A minibinder against a four-helix bundle protein from Bacteroidota

The starting design was a 64-residue minibinder with three helices. It lay against its target, a four-helix bundle protein from Bacteroidota, mainly through its third helix. All structures and binding effects described here were computed, and however plausible, none was measured.

Target sequence: MHNYQELKIWQEGRKLVKEIYLISAGFPKEEMYGLTSQIRRAAVSVPSNIAEETGRASDVEFQRFLDFALGSLFELETQTILANDLEYLKTEDFERVSLMIKSLIKMIVKFKSIL

Starting design: MSSNSAEDRAIIRAVREALKHMSIDEAEKFKREVVKDNDDGGEYSPLDEKIILLIIRYIAKKRQ

Predicted starting complex, target first:
Amino acid sequence: MHNYQELKIWQEGRKLVKEIYLISAGFPKEEMYGLTSQIRRAAVSVPSNIAEETGRASDVEFQRFLDFALGSLFELETQTILANDLEYLKTEDFERVSLMIKSLIKMIVKFKSIL
Amino acid sequence: MSSNSAEDRAIIRAVREALKHMSIDEAEKFKREVVKDNDDGGEYSPLDEKIILLIIRYIAKKRQ
Repeated sequence: MHNYQELKIWQEGRKLVKEIYLISAGFPKEEMYGLTSQIRRAAVSVPSNIAEETGRASDVEFQRFLDFALGSLFELETQTILANDLEYLKTEDFERVSLMIKSLIKMIVKFKSIL
Repeated sequence: MSSNSAEDRAIIRAVREALKHMSIDEAEKFKREVVKDNDDGGEYSPLDEKIILLIIRYIAKKRQ
């Protein structure tokens, strides 16, 4: 039963994870267990929290997991800004990923408002 | 912000009521149609996403 995979917010979270892995692959090797590991963990948490108990959760329980996903997105946004400050990102990559993060935050906030 | 929140609530109520009269197969077909419309819409539709969630939960409950 893969019911969470039909949600747009999950699908966009999946796309965001792929993008974070691609852009962080270019980070200095010294960051392997630092910023690279942290940014990837925050990214993976986004769709993971959305998937949590989608089929059985009440709206109240699901809102809690959406709040966890939002927390991970805010952490990811911060880490992306820090990576950009350190000049680990091309301008185009930073702008693209930043827009993906902001768009997903807006989608999740909108979805929460109707639950 | 949405001026149609009362309309959204009415649609959600109607969907809940309609689901009560559906088999699992009918609900699955309905879900596929809403997912297709959600994918085709361009702008994110929180209402469609909620309808999909309602159908997901209905099917899960009916299979228990």

The binder's third helix ran from the target's K110, F111 and I114, past L7 and K8, to the region around D59. Its second helix met the target's E6, and its first touched I114. Each variant was built on the baseline, the best design so far, and compared with it.

The first variant changed L to I at position 47 and E to Q at 49. L47 had rested on the target's I114, while E49 lay against L7, K8 and F111 and hydrogen-bonded to the backbone of K8 and I9. The pair came out far behind in the prediction, with no reliable placement. That backbone begins a target helix, where exposed NH groups suit a carboxylate, so losing the charge may have mattered.

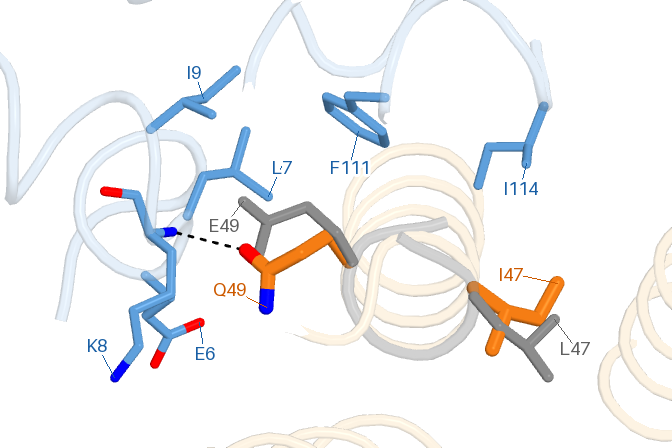
E to Q at 49 and L to I at 47 near the target's K8, I9 and I114, with old side chains gray, new ones orange and target residues blue. Only one of the repeated predictions is pictured each time, with dashes for its possible hydrogen bonds; the description keeps to bonds found in a majority of the models.

Next came D to Y at position 8, D to P at 39, P to L at 46 and R to T at 63. D8 had touched the target's I114 and P46 its K110, while D39 grazed K8 and Q11 and R63 was free. This variant ranked lower. L46 reached the target's K110, F111 and I114, but the binder's I12 and L47 lost I114, so the leucine may have displaced existing packing.

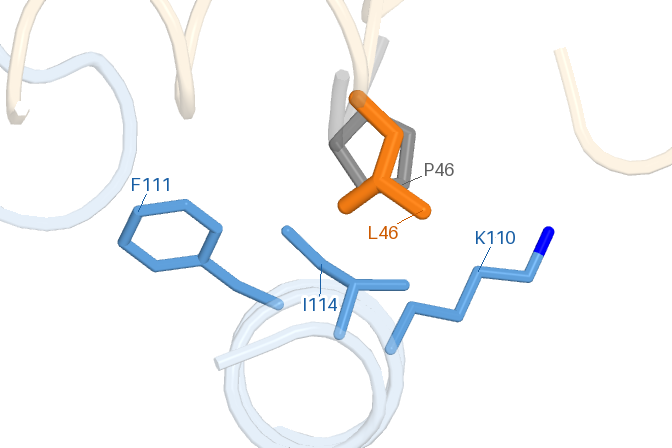
P to L at 46 beside the target's K110, F111 and I114.

Another variant combined Y to W at position 44, P to W at 46, E to V at 49 and Q to E at 64. Y44 had lain against the target's K8 and M107, P46 against K110, and E49 at the K8 and I9 backbone; Q64 had no lasting partner. The edits were predicted to impair binding severely, and the pose was uncertain. Valine cannot accept hydrogen bonds through its side chain, and the tryptophans may have crowded the site.

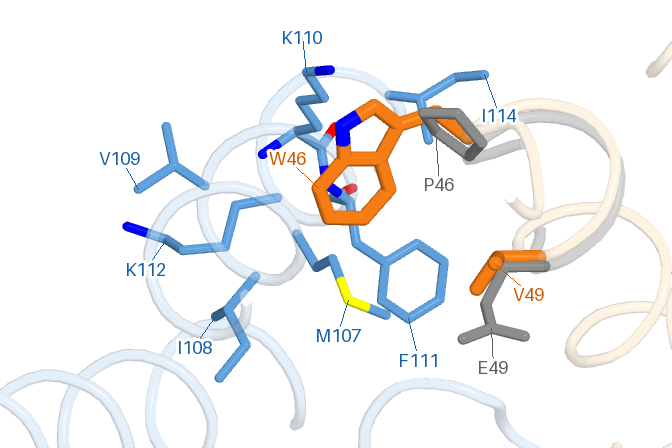
P to W at 46 and E to V at 49, laid onto the baseline pose near the target's M107, K110 and F111.

M to T at position 1 was tried with K to R at 31, E to F at 49 and R to H at 57. Besides E49's backbone bonds, this involved M1's brush with the target's S113, K31's salt bridge to E6, and R57's bonds to D59 and the backbone of A57 and S58. Affinity was expected to fall sharply, and no dependable complex emerged. Polar anchors at both ends of the third helix had been replaced, and either loss could have been responsible.

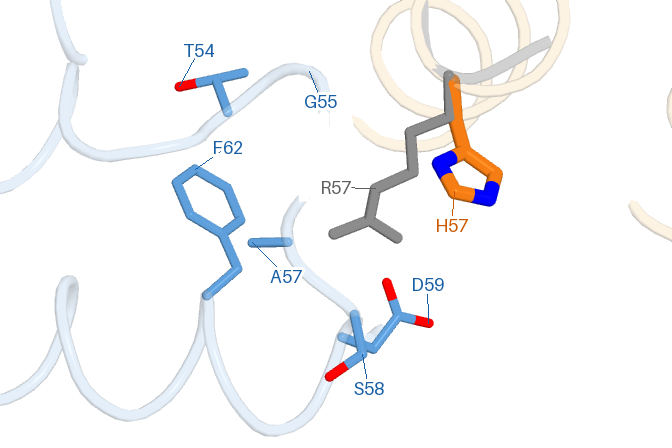
R to H at 57, laid onto the baseline pose beside the target's A57, S58 and D59.

The same partners of the target's E6, K8 and D59 were edited with K to S at position 31, E to R at 49 and R to A at 57. The variant ranked far lower and had no settled pose. The short side chains probably could not reach their acidic partners, and arginine put a positive charge where an acid had been.

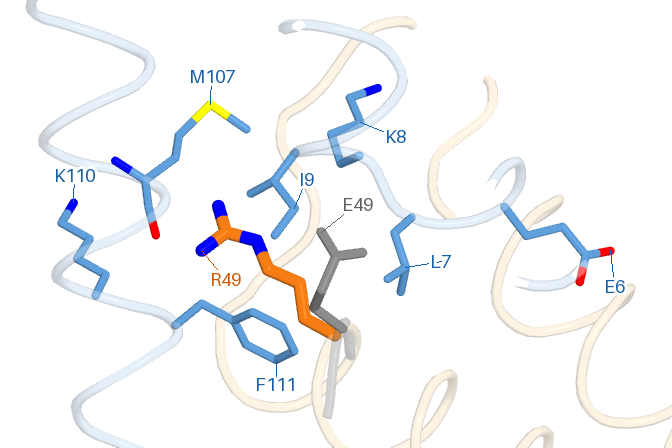
E to R at 49, laid onto the baseline pose near the target's L7, K8 and I9.

The following set was R to A at position 32, N to R at 38, Y to L at 44 and P to A at 46. R32 had no steady partner, N38 grazed the target's K8, Y44 covered K8 and M107, and P46 met K110. The prediction put it far behind, without a trustworthy pose. Since E49 remained, the acid alone was evidently not enough; the missing tyrosine ring was one possible cause.

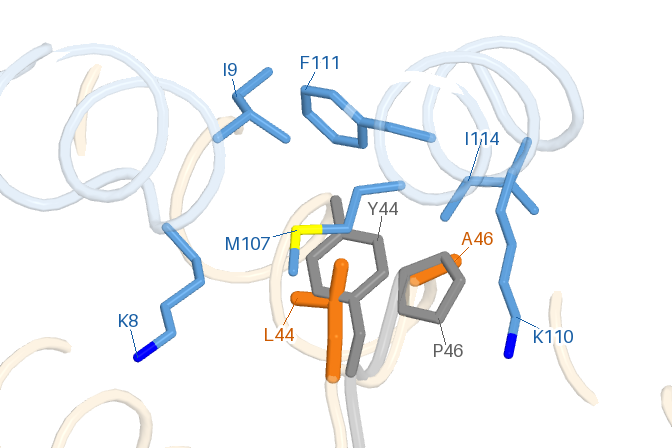
Y to L at 44 and P to A at 46 near the target's K8, M107 and K110.

E to Q at position 49 returned with K to R at 50 and I to R at 56. E49 had held the target's K8 and I9 backbone, K50 had met D59 and L115, and I56 had touched N3. A large loss of affinity was expected, and the binder could not be placed with confidence. Removing the acid was again a plausible reason, though it was not isolated.

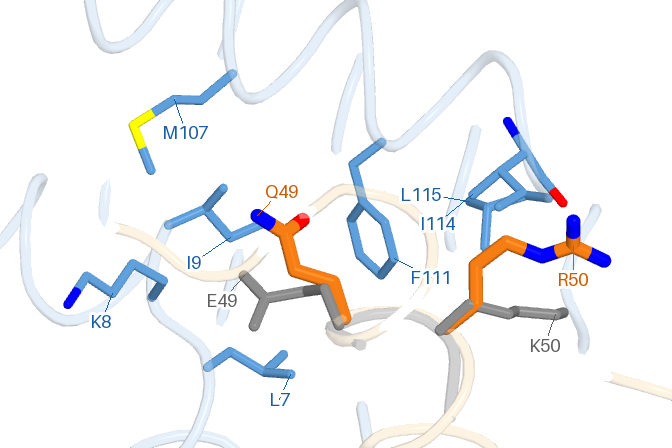
E to Q at 49 and K to R at 50, laid onto the baseline pose near the target's K8, I9 and L115.

One variant made D to V at position 8, I to Y at 12, K to R at 31 and D to E at 39. D8 and I12 had touched the target's I114, K31 had paired with E6, and D39 had skimmed K8 and Q11. It was predicted to impair binding. R31 kept the salt bridge and Y12 bonded to the target's I114 backbone, but V8 and L47 no longer touched I114, which perhaps outweighed the new bond.

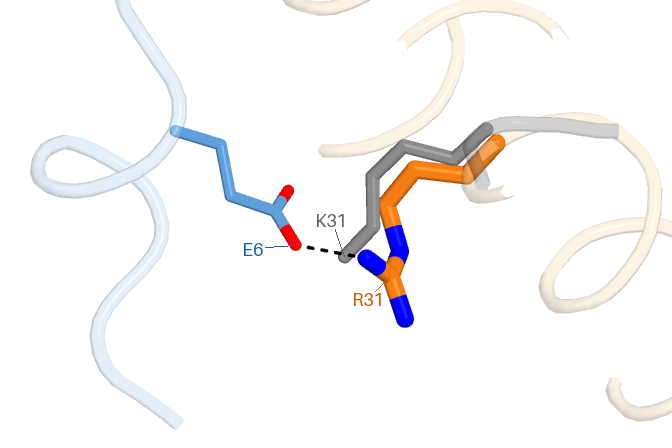
K to R at 31 beside the target's E6.

Then came N to S at position 38, E to D at 49, K to R at 50 and I to S at 56. The old residues had met the target at K8, the K8 and I9 backbone, D59 and L115, and N3, respectively. The predicted ranking was about level, and the baseline stayed. D49 reproduced the glutamate's contacts, suggesting that a shorter acid sufficed. R50 gained the target's I114, while the binder's D8, I12 and L47 lost it.

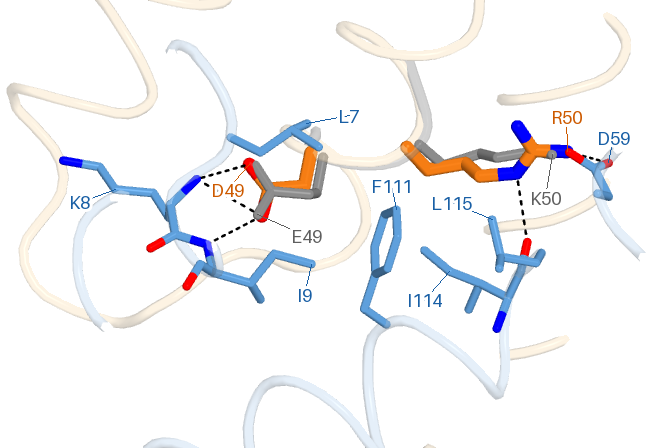
E to D at 49 and K to R at 50 near the target's K8, I9, D59 and I114.

K to H at position 31, Y to A at 44 and R to K at 57 altered the residues facing the target's E6, its K8 and M107, and its A57 to D59 stretch. This combination came out far behind in the prediction, with no reliable pose. Alanine probably left K8 and M107 uncovered, and lysine offers fewer hydrogen-bond donors than arginine.

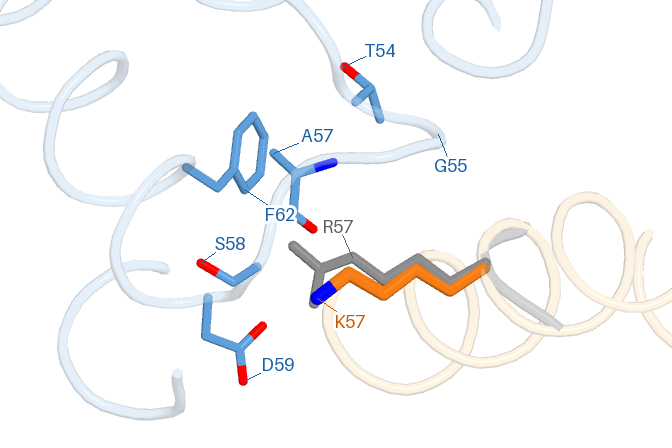
R to K at 57, laid onto the baseline pose beside the target's A57, S58 and D59.

N to R at position 38 was then paired with E to D at 49. N38 had only grazed the target's K8, and E49 had bonded to the K8 and I9 backbone. The pair was predicted to improve binding and became the baseline. R38 lay along the target's K8 and bonded to the E6 backbone, D49 kept the K8 bond, and the binder's E43 gained a salt bridge to K110, although K31 lost its bridge to E6. Arginine's reach may have helped, but it had also appeared in a much poorer variant, so context mattered.

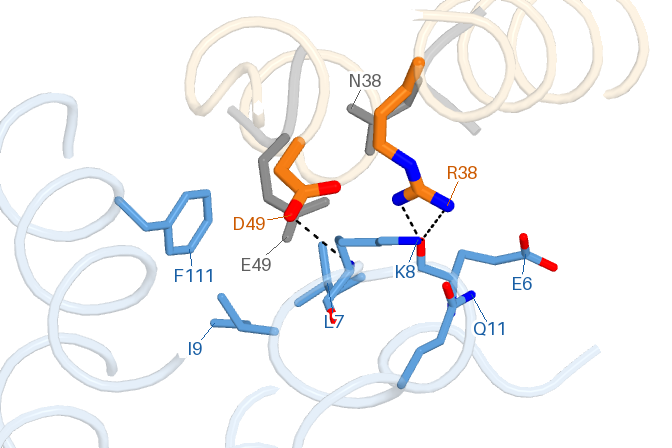
E to D at 49 and N to R at 38 around the target's E6, L7 and K8.

That baseline received R to M at position 38, E to D at 43, P to D at 46 and I to V at 56. R38 had held the target's E6 backbone, E43 had paired with K110, P46 had touched K110 and F111, and I56 had touched N3 and E6. The result ranked far lower and lacked a credible pose. Methionine could not supply arginine's hydrogen bond, which may have contributed.

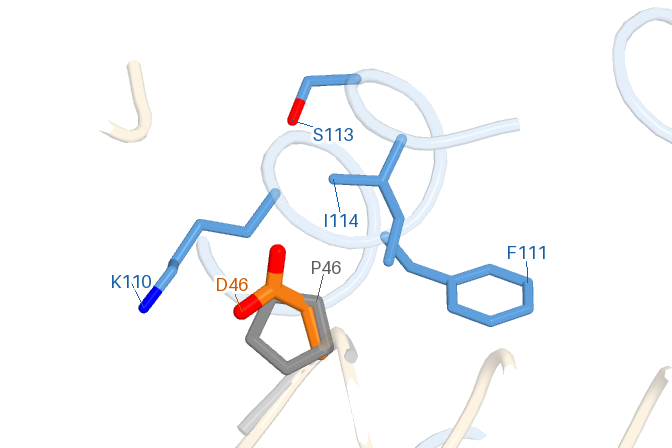
P to D at 46 near the target's K110, F111 and I114.

P to D at position 46 and I to V at 56 were also tried by themselves, changing the partners of the target's K110 and F111 and its N3 and E6. They were expected to reduce affinity, though less drastically. D46 took over E43's salt bridge to the target's K110, and V56 lost E6, perhaps a net loss. The comparison suggested that the edits at 38 or 43 had deepened the previous drop.

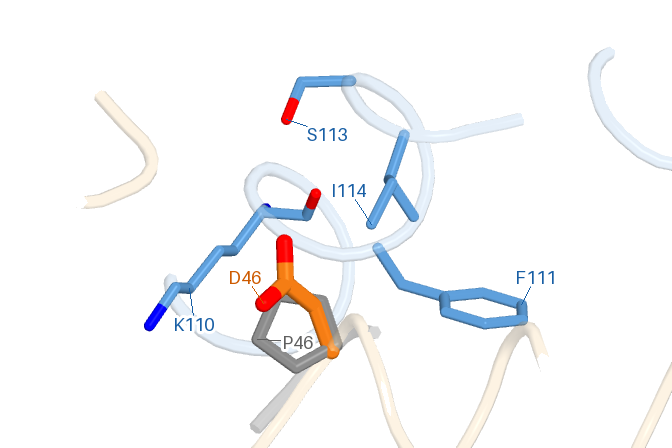
P to D at 46 facing the target's K110, F111 and I114.

R to K at position 38 and D to N at 49 changed the residues bonded to the backbone of the target's E6 and K8. The model predicted badly impaired binding and gave no firm placement. Asparagine is close to aspartate in shape, which pointed to the charge, although the lysine could have shared the blame.

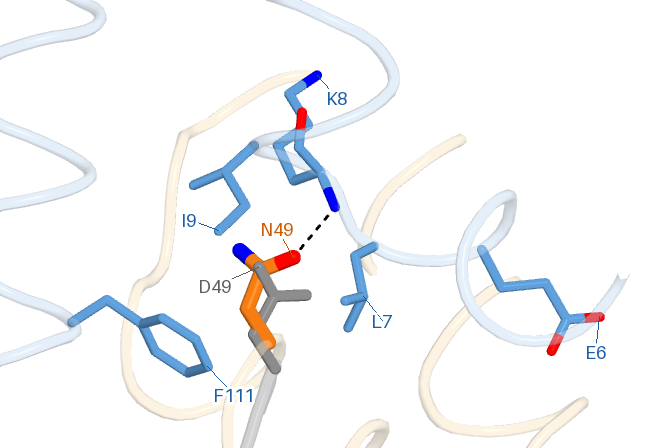
D to N at 49 near the target's L7, K8 and I9.

Another set was I to L at position 12, E to R at 43 and D to K at 49. I12 had grazed the target's I114, E43 had paired with K110, and D49 had bonded to K8. It fell far behind in the prediction, with the pose unresolved. Both charge reversals probably set positive groups against target lysines.

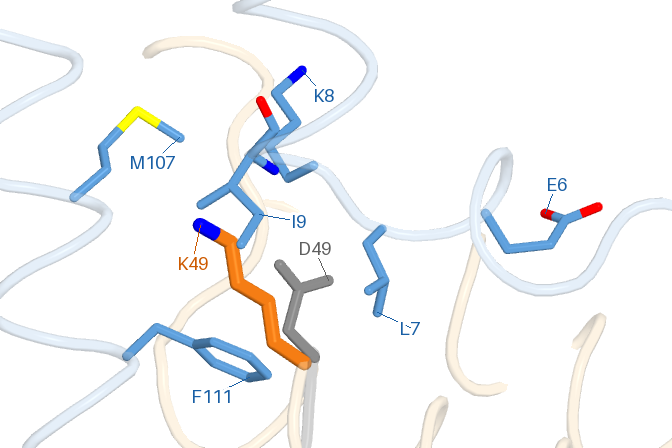
D to K at 49, laid onto the baseline pose near the target's L7, K8 and I9.

P to A at position 46 came with K to V at 50 and A to D at 60. P46 had touched the target's K110 and F111, K50 had paired with D59, and A60 had no steady contact. The edits were expected to enhance affinity and were carried forward. V50 nestled against the target's F111, I114 and L115, while A46 kept K110 and D60 made only glancing contacts. The binder's R16 now paired with D59, K31 regained its bridge to E6 and D49 its bond to I9, though E43 lost K110. Valine plausibly suited that hydrophobic patch better than lysine.

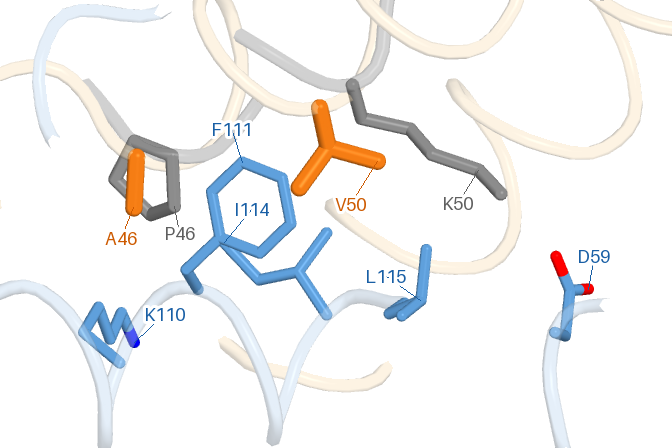
K to V at 50 and P to A at 46 beside the target's K110, F111, I114 and L115.

S to Y at position 3 was combined with V to K at 35, I to V at 52 and L to Y at 53. S3 had been free, V35 had brushed the target's E6, I52 had touched L7, and L53 had lain on L7, F62 and F111. This variant ranked higher and was kept. Y53 spread across the target's E53, D59, F62, F111 and L115 and hydrogen-bonded to D59, while K35 formed a salt bridge with E6. Y3 stayed free and V52 made only light contact, so Y53 and K35 were the likelier contributors.

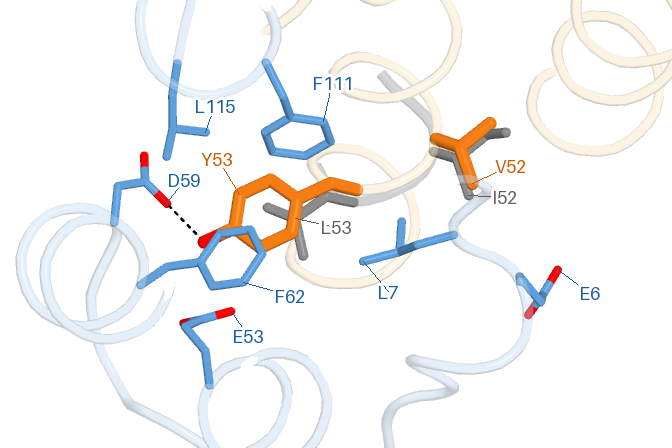
L to Y at 53 and I to V at 52 near the target's L7, D59, F62 and F111.

That variant was the best overall, ranking far above the start with a confidently predicted interface.

Final design: MSYNSAEDRAIIRAVREALKHMSIDEAEKFKREVKKDRDDGGEYSALDDVIVYLIIRYIDKKRQ

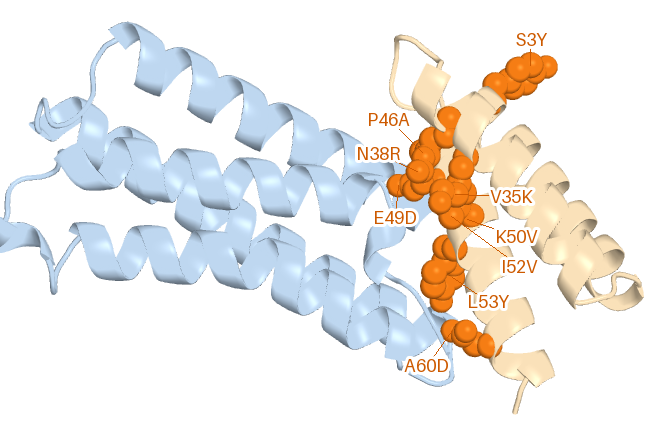
The whole final complex, with the target pale blue, the binder pale orange and side chains that differ from the start as orange spheres.

The predictions favored an acid, D or E, at binder position 49, against the backbone of the target's K8 and I9. They favored hydrophobic cover for the target's F62, F111, I114 and L115, supplied by L47, V50 and Y53, with the tyrosine also bonding to D59. Long basic side chains suited the edges: K31, K35 and R38 around the target's E6, and R16 at D59. Position 46 did best with alanine or proline. Every variant that removed the acid at 49, or replaced Y44 (on the target's K8 and M107) or R57 (at its A57 backbone), ranked far lower. Those edits always came with others, so their individual costs remained uncertain, but they were the clearest ones to avoid.